User: The target is a MobA-like NTP transferase domain-containing protein from Myxococcia: MDRRPLLAIFVGGRSRRMGTHKGLLPTPGGSETIVESLVRLGREAGLDCALIGDAGPYWQLVPEAARIDDDPPNGGPLAGLRAAVRHALATGHSHLVAVACDMPYVTAEALREASEHPSSAAVLAPRQGPGAPWEPMLARYDAARLADVLDKTLVEQARSFQKLFEMVEVDRLPLSLAVARALRDWDEPGDIEP

The starting nanobody is: EVQLVESGGGLVQPGGSLRLSCAASGFTFEDYPMSWVRQAPGKGLEWIGRIIATDTTLYNPSLKSLVTISRDNSKNTLYLQMNSLRAEDTATYYCARESLSPPKPPGDYDIWGQGTTVTVSS

A model of the two together, with the target as the first chain:
């Protein structure tokens, strides 16, 4: 019996700027932090949620989300993905969908599209145009297929998502309006307003 | 018993300033996000803003330039500073404790104060 994908919310990789944790920034509506919004939207999409990385700033805001440290600590974004993949397997999720805590335009529709689109590839990822790099966020990852590959990337020092994607089958998540909006760049992580 | 008690309301002239206080008791104050909410006569509830454990504040965008929320955990007290008050700011002002129980919809408050009335009039 296969559970729906785990929503993995990446909160690590602290910005050195200004001391502000990105997941505490307000959504455009103003009443929720980004991390609160992502957990709520995951629930609306029927997904269990986990925070990947330093969840200390967030625990009282989203107590229902699992808290998973990077593995290894300070090992960059693939360390976070590795930890998320291991947790998904341990909790009976065959797949995970990854989002970052600086994505204020994610919707439940975009999460459902990522979680439900049919594909047997190890990675199902959007790309913004022909020849563009694969987007590692709003992408779905097959945990069983990636577990050994992620161990290999650490040994071979292949530390980027793009290098990971060269090692596995990647299928394209169609760039619907919801997916495209979810990936829209936000000029700068919001600072405290002047 | 768990209580929130607002104070500091009253009559103020247009253009004036006012600071409201909310005294909390019966719970670990610093563990809970807290909000200010107001209700003008004959209107629905309007969320003003919230403050969370790291002292990060979020505001209703329409009120953001007019209000400042702060907390003093050593006194178990939440504050609302209001400036440049206008007649439309006449309302009962409530502090509210946000529920920590999932699911956590917006505006899910489990403890409310009785409110303090602010009247902005010449």
């Amino acid at each position: 019996m296969d559970r729906r994908p785990l929503l993995a919310i990446f909160v690590g990789g602290r910005s050195r700027r200004m001391g502000t944790h990105k997941g505490l920034l307000p959504t455009p509506g103003g009443s929720e932090t980004i991390v609160e919004s992502l957990v709520r939207l995951g629930r609306e999409a029927g997904l269990d949620c986990a925070l990947i990385g330093d969840a200390g700033p967030y625990w009282q805001l989203v107590p229902e989300a699992a808290r998973i440290d990077d593995d290894p600590p300070n090992g960059g974004p693939l360390a976070g993905l590795r930890a998320a993949v291991r947790h998904a397997l341990a909790t009976g999720h065959s797949h995970l969908v990854a989002v970052a805590c600086d994505m204020p335009y994610v919707t439940a529709e975009a999460l459902r599209e990522a979680s439900e689109h049919p594909s047997s590839a190890a990675v199902l990822a959007p790309r913004q145009g022909p020849g563009a790099p694969w987007e590692p966020m709003l992408a779905r990852y097959d945990a069983a297929r990636l577990a050994d590959v992620l161990d290999k990337t650490l040994v071979e020092q292949a530390r980027s998502f793009q290098k990971l994607f060269e090692m596995v089958e990647v299928d394209r998540l169609p760039l619907s309006l919801a997916v495209a909006r979810a990936l829209r760049d936000w000029d700068e992580p919001g600072d405290i307003e002047p | 018993e768990v209580q929130l008690v607002e104070s500091g309301g009253g009559l103020v002239q247009p253009g004036g300033s006012l600071r409201l206080s909310c005294a909390a008791s019966g719970f670990t104050f610093e563990d809970y996000p807290m909000s200010w909410v107001r209700q003008a006569p004959g209107k629905g509830l309007e969320w003003i803003g919230r403050i969370i454990a790291t002292d990060t504040t979020l505001y209703n965008p329409s009120l953001k330039s007019l209000v400042t929320i702060s907390r003093d955990n050593s006194k178990n007290t939440l504050y609302l500073q209001m400036n440049s008050l206008r007649a439309e700011d006449t309302a009962t002002y409530y502090c509210a404790r946000e529920s920590l129980s999932p699911p956590k919809p917006p505006g899910d408050y489990d403890i409310w104060g009785q409110g303090t009335t602010v009247t902005v009039s010449s």

Where is the site?

Model: It spans helical target residues, including L24, E36, R43 and W59 to L61, and loop residues, including G30 to T33, P63 and E64. Numbering is sequential along each chain, with no antibody scheme. All structures are computed, and binding effects are predicted from them rather than measured.

User: What do the binder substitutions D31N and P106H do?

Model: D31 in CDR1 grazes target Q60, and P106 in CDR3 grazes target E32 and R40. Predicted binding is reduced. The variant has no reliable pose, so contacts cannot explain why.

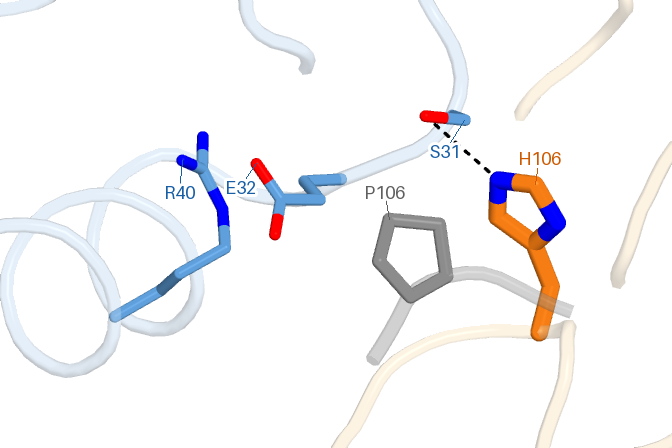
P106H near target S31, E32 and R40, with the old side chain gray, the new orange and the target blue. Here and below, any dashes link polar atoms that lie close in one sampled model; some don't hold up in repeat predictions, and the text doesn't count them.

User: And P105R with P106V?

Model: P105 has no steady partner, while P106 skims target E32 and R40. Predicted binding is improved, making this the parent sequence. V106 rests against target S31 and E32, binder K104 gains target L61, and R105 finds no stable contact. Replacing two prolines may let CDR3 settle better.

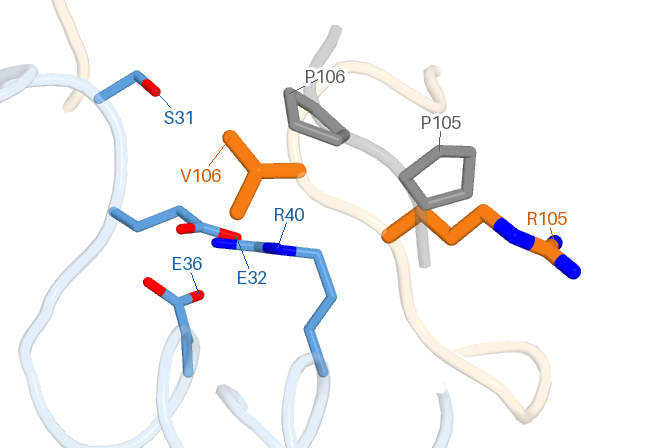
P106V and P105R with target S31, E32, E36 and R40.

User: What about D31N with R50F?

Model: D31 now contacts target W59 and hydrogen-bonds through its backbone to target Q60. R50 in CDR2 bonds to the target's S31 backbone and forms a salt bridge with its E36. Predicted binding is greatly reduced, with no dependable pose. Phenylalanine can make neither of arginine's bonds, a likely cause, though D31N may contribute.

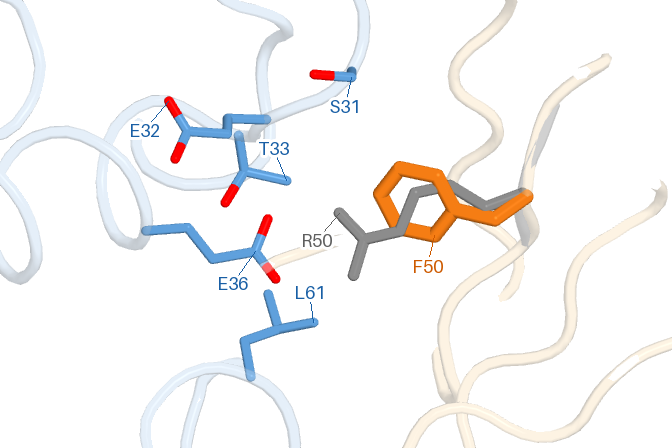
R50F laid onto the parent's pose, near target S31 and E36.

User: How about T56I, P103Y and K104R?

Model: T56 in CDR2 brushes target L24, and P103 lies against target R43. K104 pairs with target E36, contacts target L61 and P63, and makes a backbone hydrogen bond to target E64. The combination sharply reduces predicted binding. Its placement is uncertain, but disturbed CDR3 geometry is plausible.

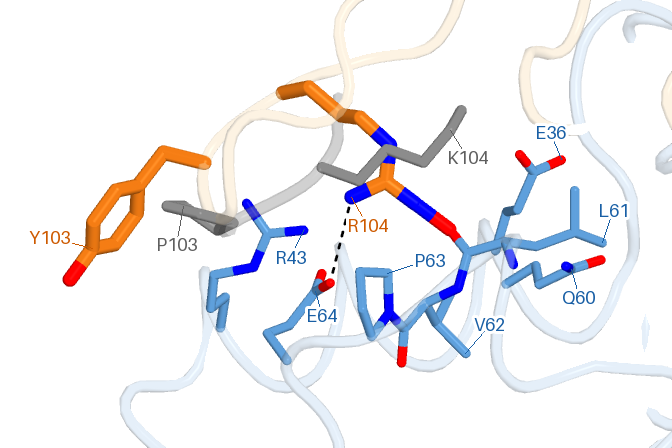
K104R and P103Y near target E36, R43 and E64.

User: And D31Q, T54Y and P102K?

Model: D31 meets target W59 and Q60, T54 in CDR2 meets target L24, and P102 meets target E64. Predicted binding is improved, and all three enter the parent sequence. Q31 keeps only the backbone bond, Y54 reaches target H21 and P57, K102 adds target P63, and binder P103 adds target E64. The wider coverage may explain the gain.

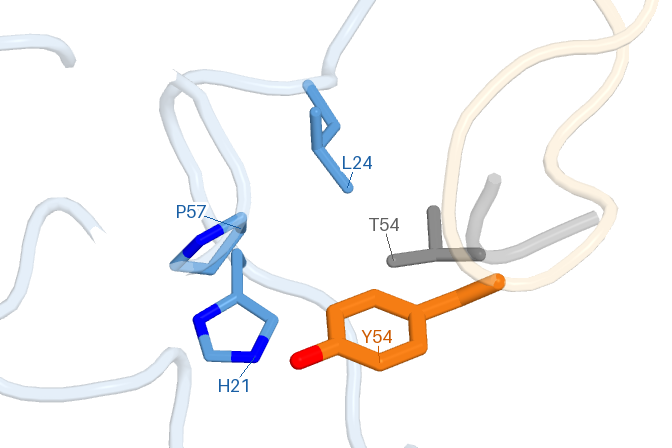
T54Y with target H21, L24 and P57.

User: What happens with P33Q and L58Y?

Model: P33 in CDR1 grazes target L61, while L58 in CDR2 nestles against target P26, E32 and T33. Predicted binding is much reduced, and no clear pose emerges. Tyrosine may fit that loop poorly, or CDR1 may need its proline.

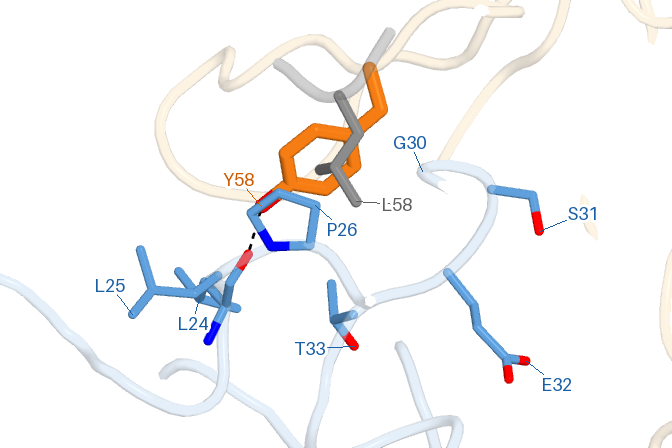
L58Y near target P26, E32 and T33.

User: And Y54L with K102P?

Model: Y54 contacts target H21 and P57, and K102 contacts target P63 and E64. Predicted binding is essentially unchanged, so the parent sequence stays. L54 keeps target H21 and P102 keeps target E64. CDR3 loses some packing, perhaps offset by a new backbone bond from binder A53 to target Q60.

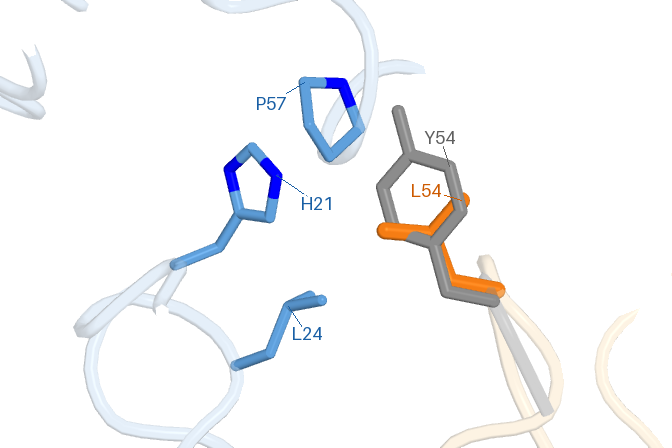
Y54L with target H21, L24 and P57.

User: What of K102A, P103L and V106L?

Model: K102 lies against target P63 and E64, P103 against target R43 and E64, and V106 against target S31, E32 and E36. There is a large reduction in predicted binding. A102 and L103 mostly disengage, L106 loses target E36, and binder K104 loses its salt bridge and backbone bond. The loop probably shifts, displacing even an unaltered residue.

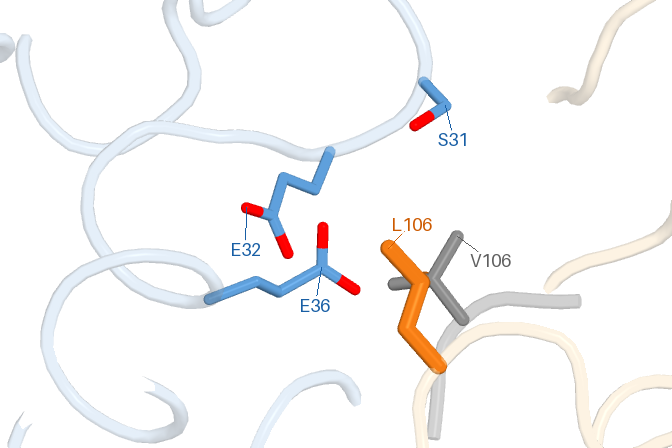
V106L with target S31, E32 and E36.

User: And P33L, S101W and K102D?

Model: P33 brushes target L61, S101 brushes target P63, and K102 contacts target P63 and E64. Predicted binding is strongly reduced. Aspartate could repel target E64, but without a trustworthy pose that is conjecture.

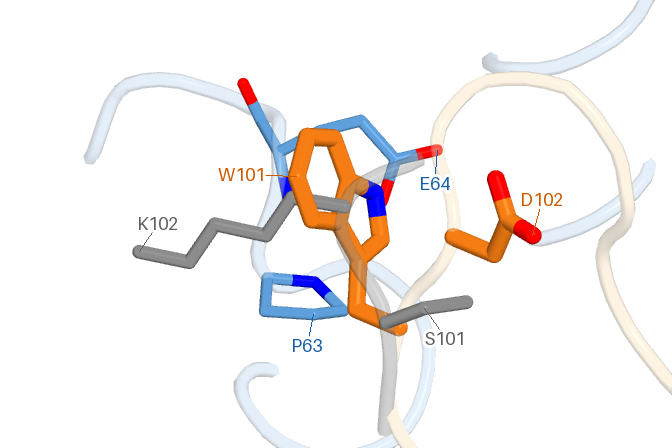
S101W and K102D with target P63 and E64.

User: How do A53G and L58V fare?

Model: A53 lightly touches target L24 and P57, and L58 sits against target P26, E32 and T33. They greatly reduce predicted binding and leave the placement unresolved. Glycine may loosen CDR2, and valine may lack leucine's reach.

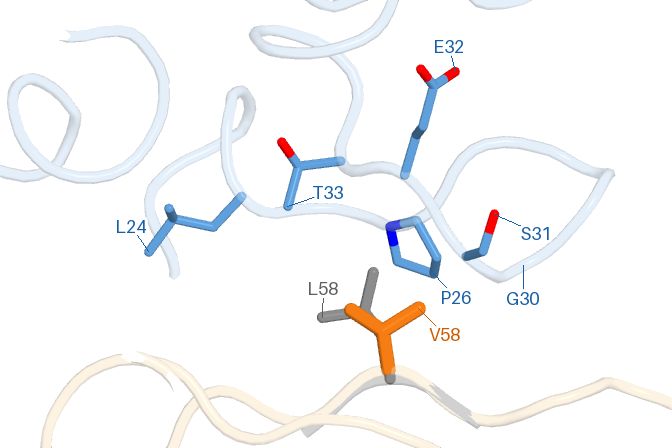
L58V laid onto the parent's pose, near target P26, E32 and T33.

User: What about Q31I, Y54W and P103N?

Model: Q31 bonds to target Q60, Y54 contacts target H21 and P57, and P103 contacts target R43 and E64. Predicted binding is far lower. Although W54 adds target L24, I31 and N103 make only glancing contact, and binder K104 trades its bond to target E64 for one to target L61. Extra aromatic packing apparently cannot offset these changes.

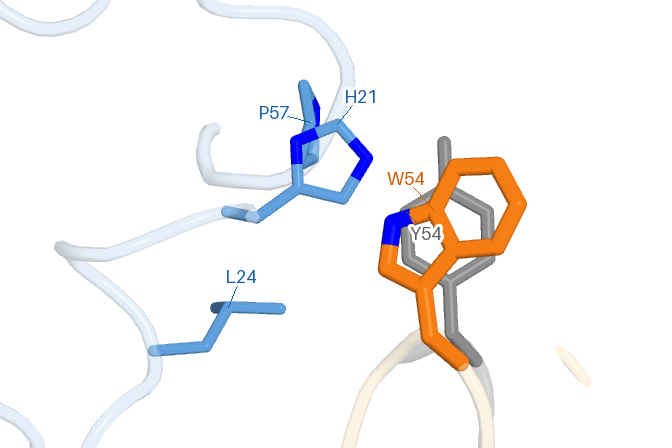
Y54W with target H21, L24 and P57.

User: And Q31D with Y54L?

Model: Q31 has its backbone bond to target Q60, and Y54 lies against target H21 and P57. This pair improves predicted binding and joins the parent sequence. D31 keeps the bond and regains target W59, which binder L100 also contacts, while L54 meets target L24. Leucine against leucine is a good hydrophobic match, but Y54L gives no gain alongside K102P, so its value may depend on context.

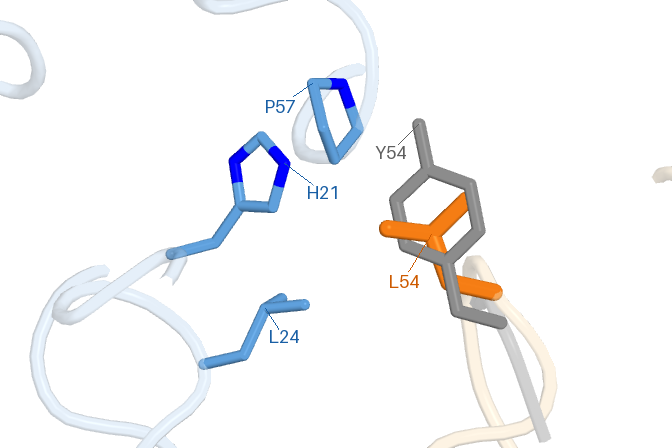
Y54L beside target H21, L24 and P57.

User: What do K102H and P103Y do?

Model: The old residues together cover target R43, P63 and E64. Predicted binding is sharply reduced. H102 keeps only target E64, Y103 merely skims the surface, and binder K104 loses its backbone bond. Proline's rigid ring may be what positions this stretch.

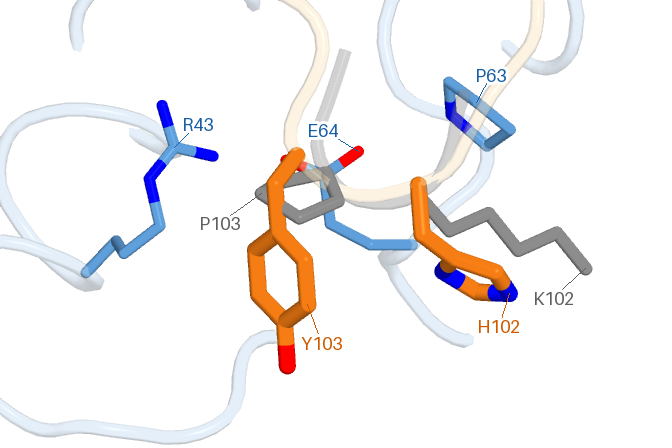
K102H and P103Y with target R43, P63 and E64.

User: And S101I, P103Y and K104R?

Model: S101 grazes target P63, P103 contacts target R43 and E64, and K104 spans target E36, L61, P63 and E64. Predicted binding drops steeply. Y103 retains target R43, and R104 keeps the salt bridge and bonds to the target's L61 backbone, but both lose target E64. I101 has no steady partner, and binder L100 loses target W59 and Q60. Preserving charge seems insufficient when surrounding packing is lost.

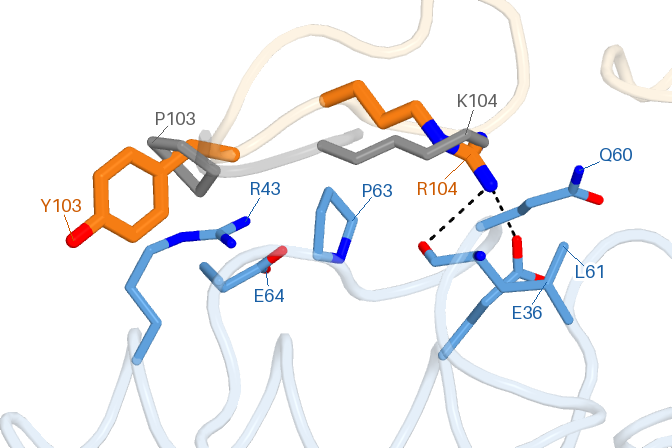
K104R and P103Y near target E36, R43 and L61.

User: How about A53P with K104R?

Model: A53 now contacts target P57 and Q60, with a backbone bond to the latter, and K104 pairs with target E36. Predicted binding is greatly reduced. R104 keeps lysine's contacts, but P53 moves to target L61, and binder D31 and P33 lose target Q60. Proline lacks a backbone NH and restricts loop shape, so A53P is a plausible cause, though it is not isolated.

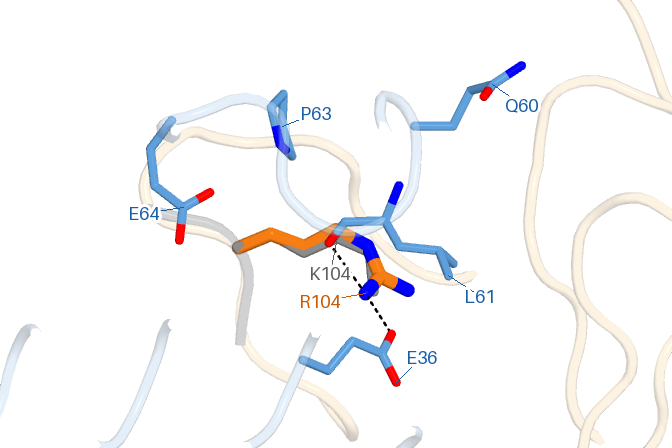
K104R near target E36, L61, P63 and E64.

User: And P33E, T56Y and L100T?

Model: P33 contacts target Q60, T56 brushes target L24, and L100 lies against target W59 and Q60. Predicted binding is much reduced. Y56 bonds to the target's H21 backbone and contacts its L24 and L25, but E33 shifts to target L61, T100 disengages, and binder D31 loses target W59. Losses along that helix probably outweigh the new contacts.

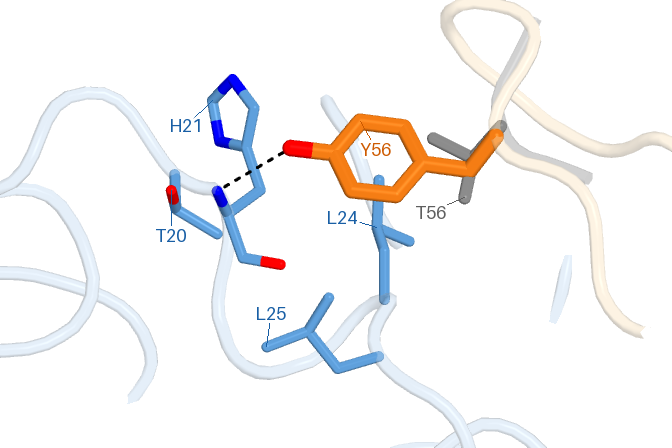
T56Y with target T20, H21, L24 and L25.

User: Which variant ranks highest overall?

Model: The one carrying T54L, P102K, P105R and P106V relative to the start, with greatly improved predicted binding and a confidently modelled interface: EVQLVESGGGLVQPGGSLRLSCAASGFTFEDYPMSWVRQAPGKGLEWIGRIIALDTTLYNPSLKSLVTISRDNSKNTLYLQMNSLRAEDTATYYCARESLSKPKRVGDYDIWGQGTTVTVSS

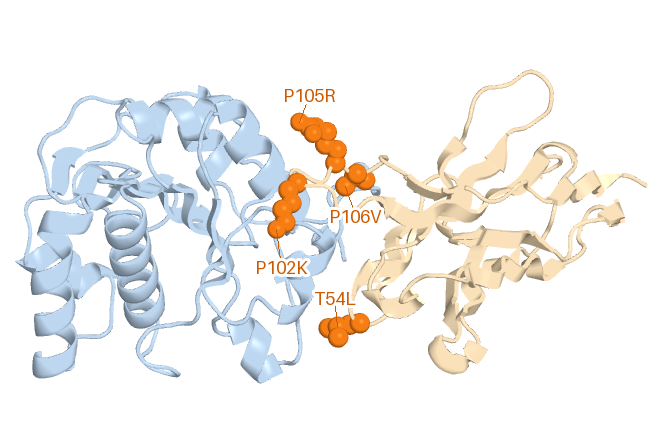
The whole complex, target pale blue and binder pale orange, with side chains that differ from the start as orange spheres.

User: What does this target want from a binder?

Model: The predictions favor positive side chains at binder R50 and K104, both pairing with target E36, and a rigid P103 beside a long K102 along target P63 and E64. They also favor hydrophobic packing: W47 on target G30 and S31, I52 on target L61, L54 on target L24, L58 on the target's P26 to T33 loop, and L100 on target W59 and Q60. Binder D31, P33 and a small A53 hold target Q60, while a compact V106 fits against target E32 and E36.

The predictions argue against replacing binder R50, L58 or P103, placing proline or glycine at 53, or putting an acid at 102. Every variant combines substitutions, so these individual preferences remain inferences.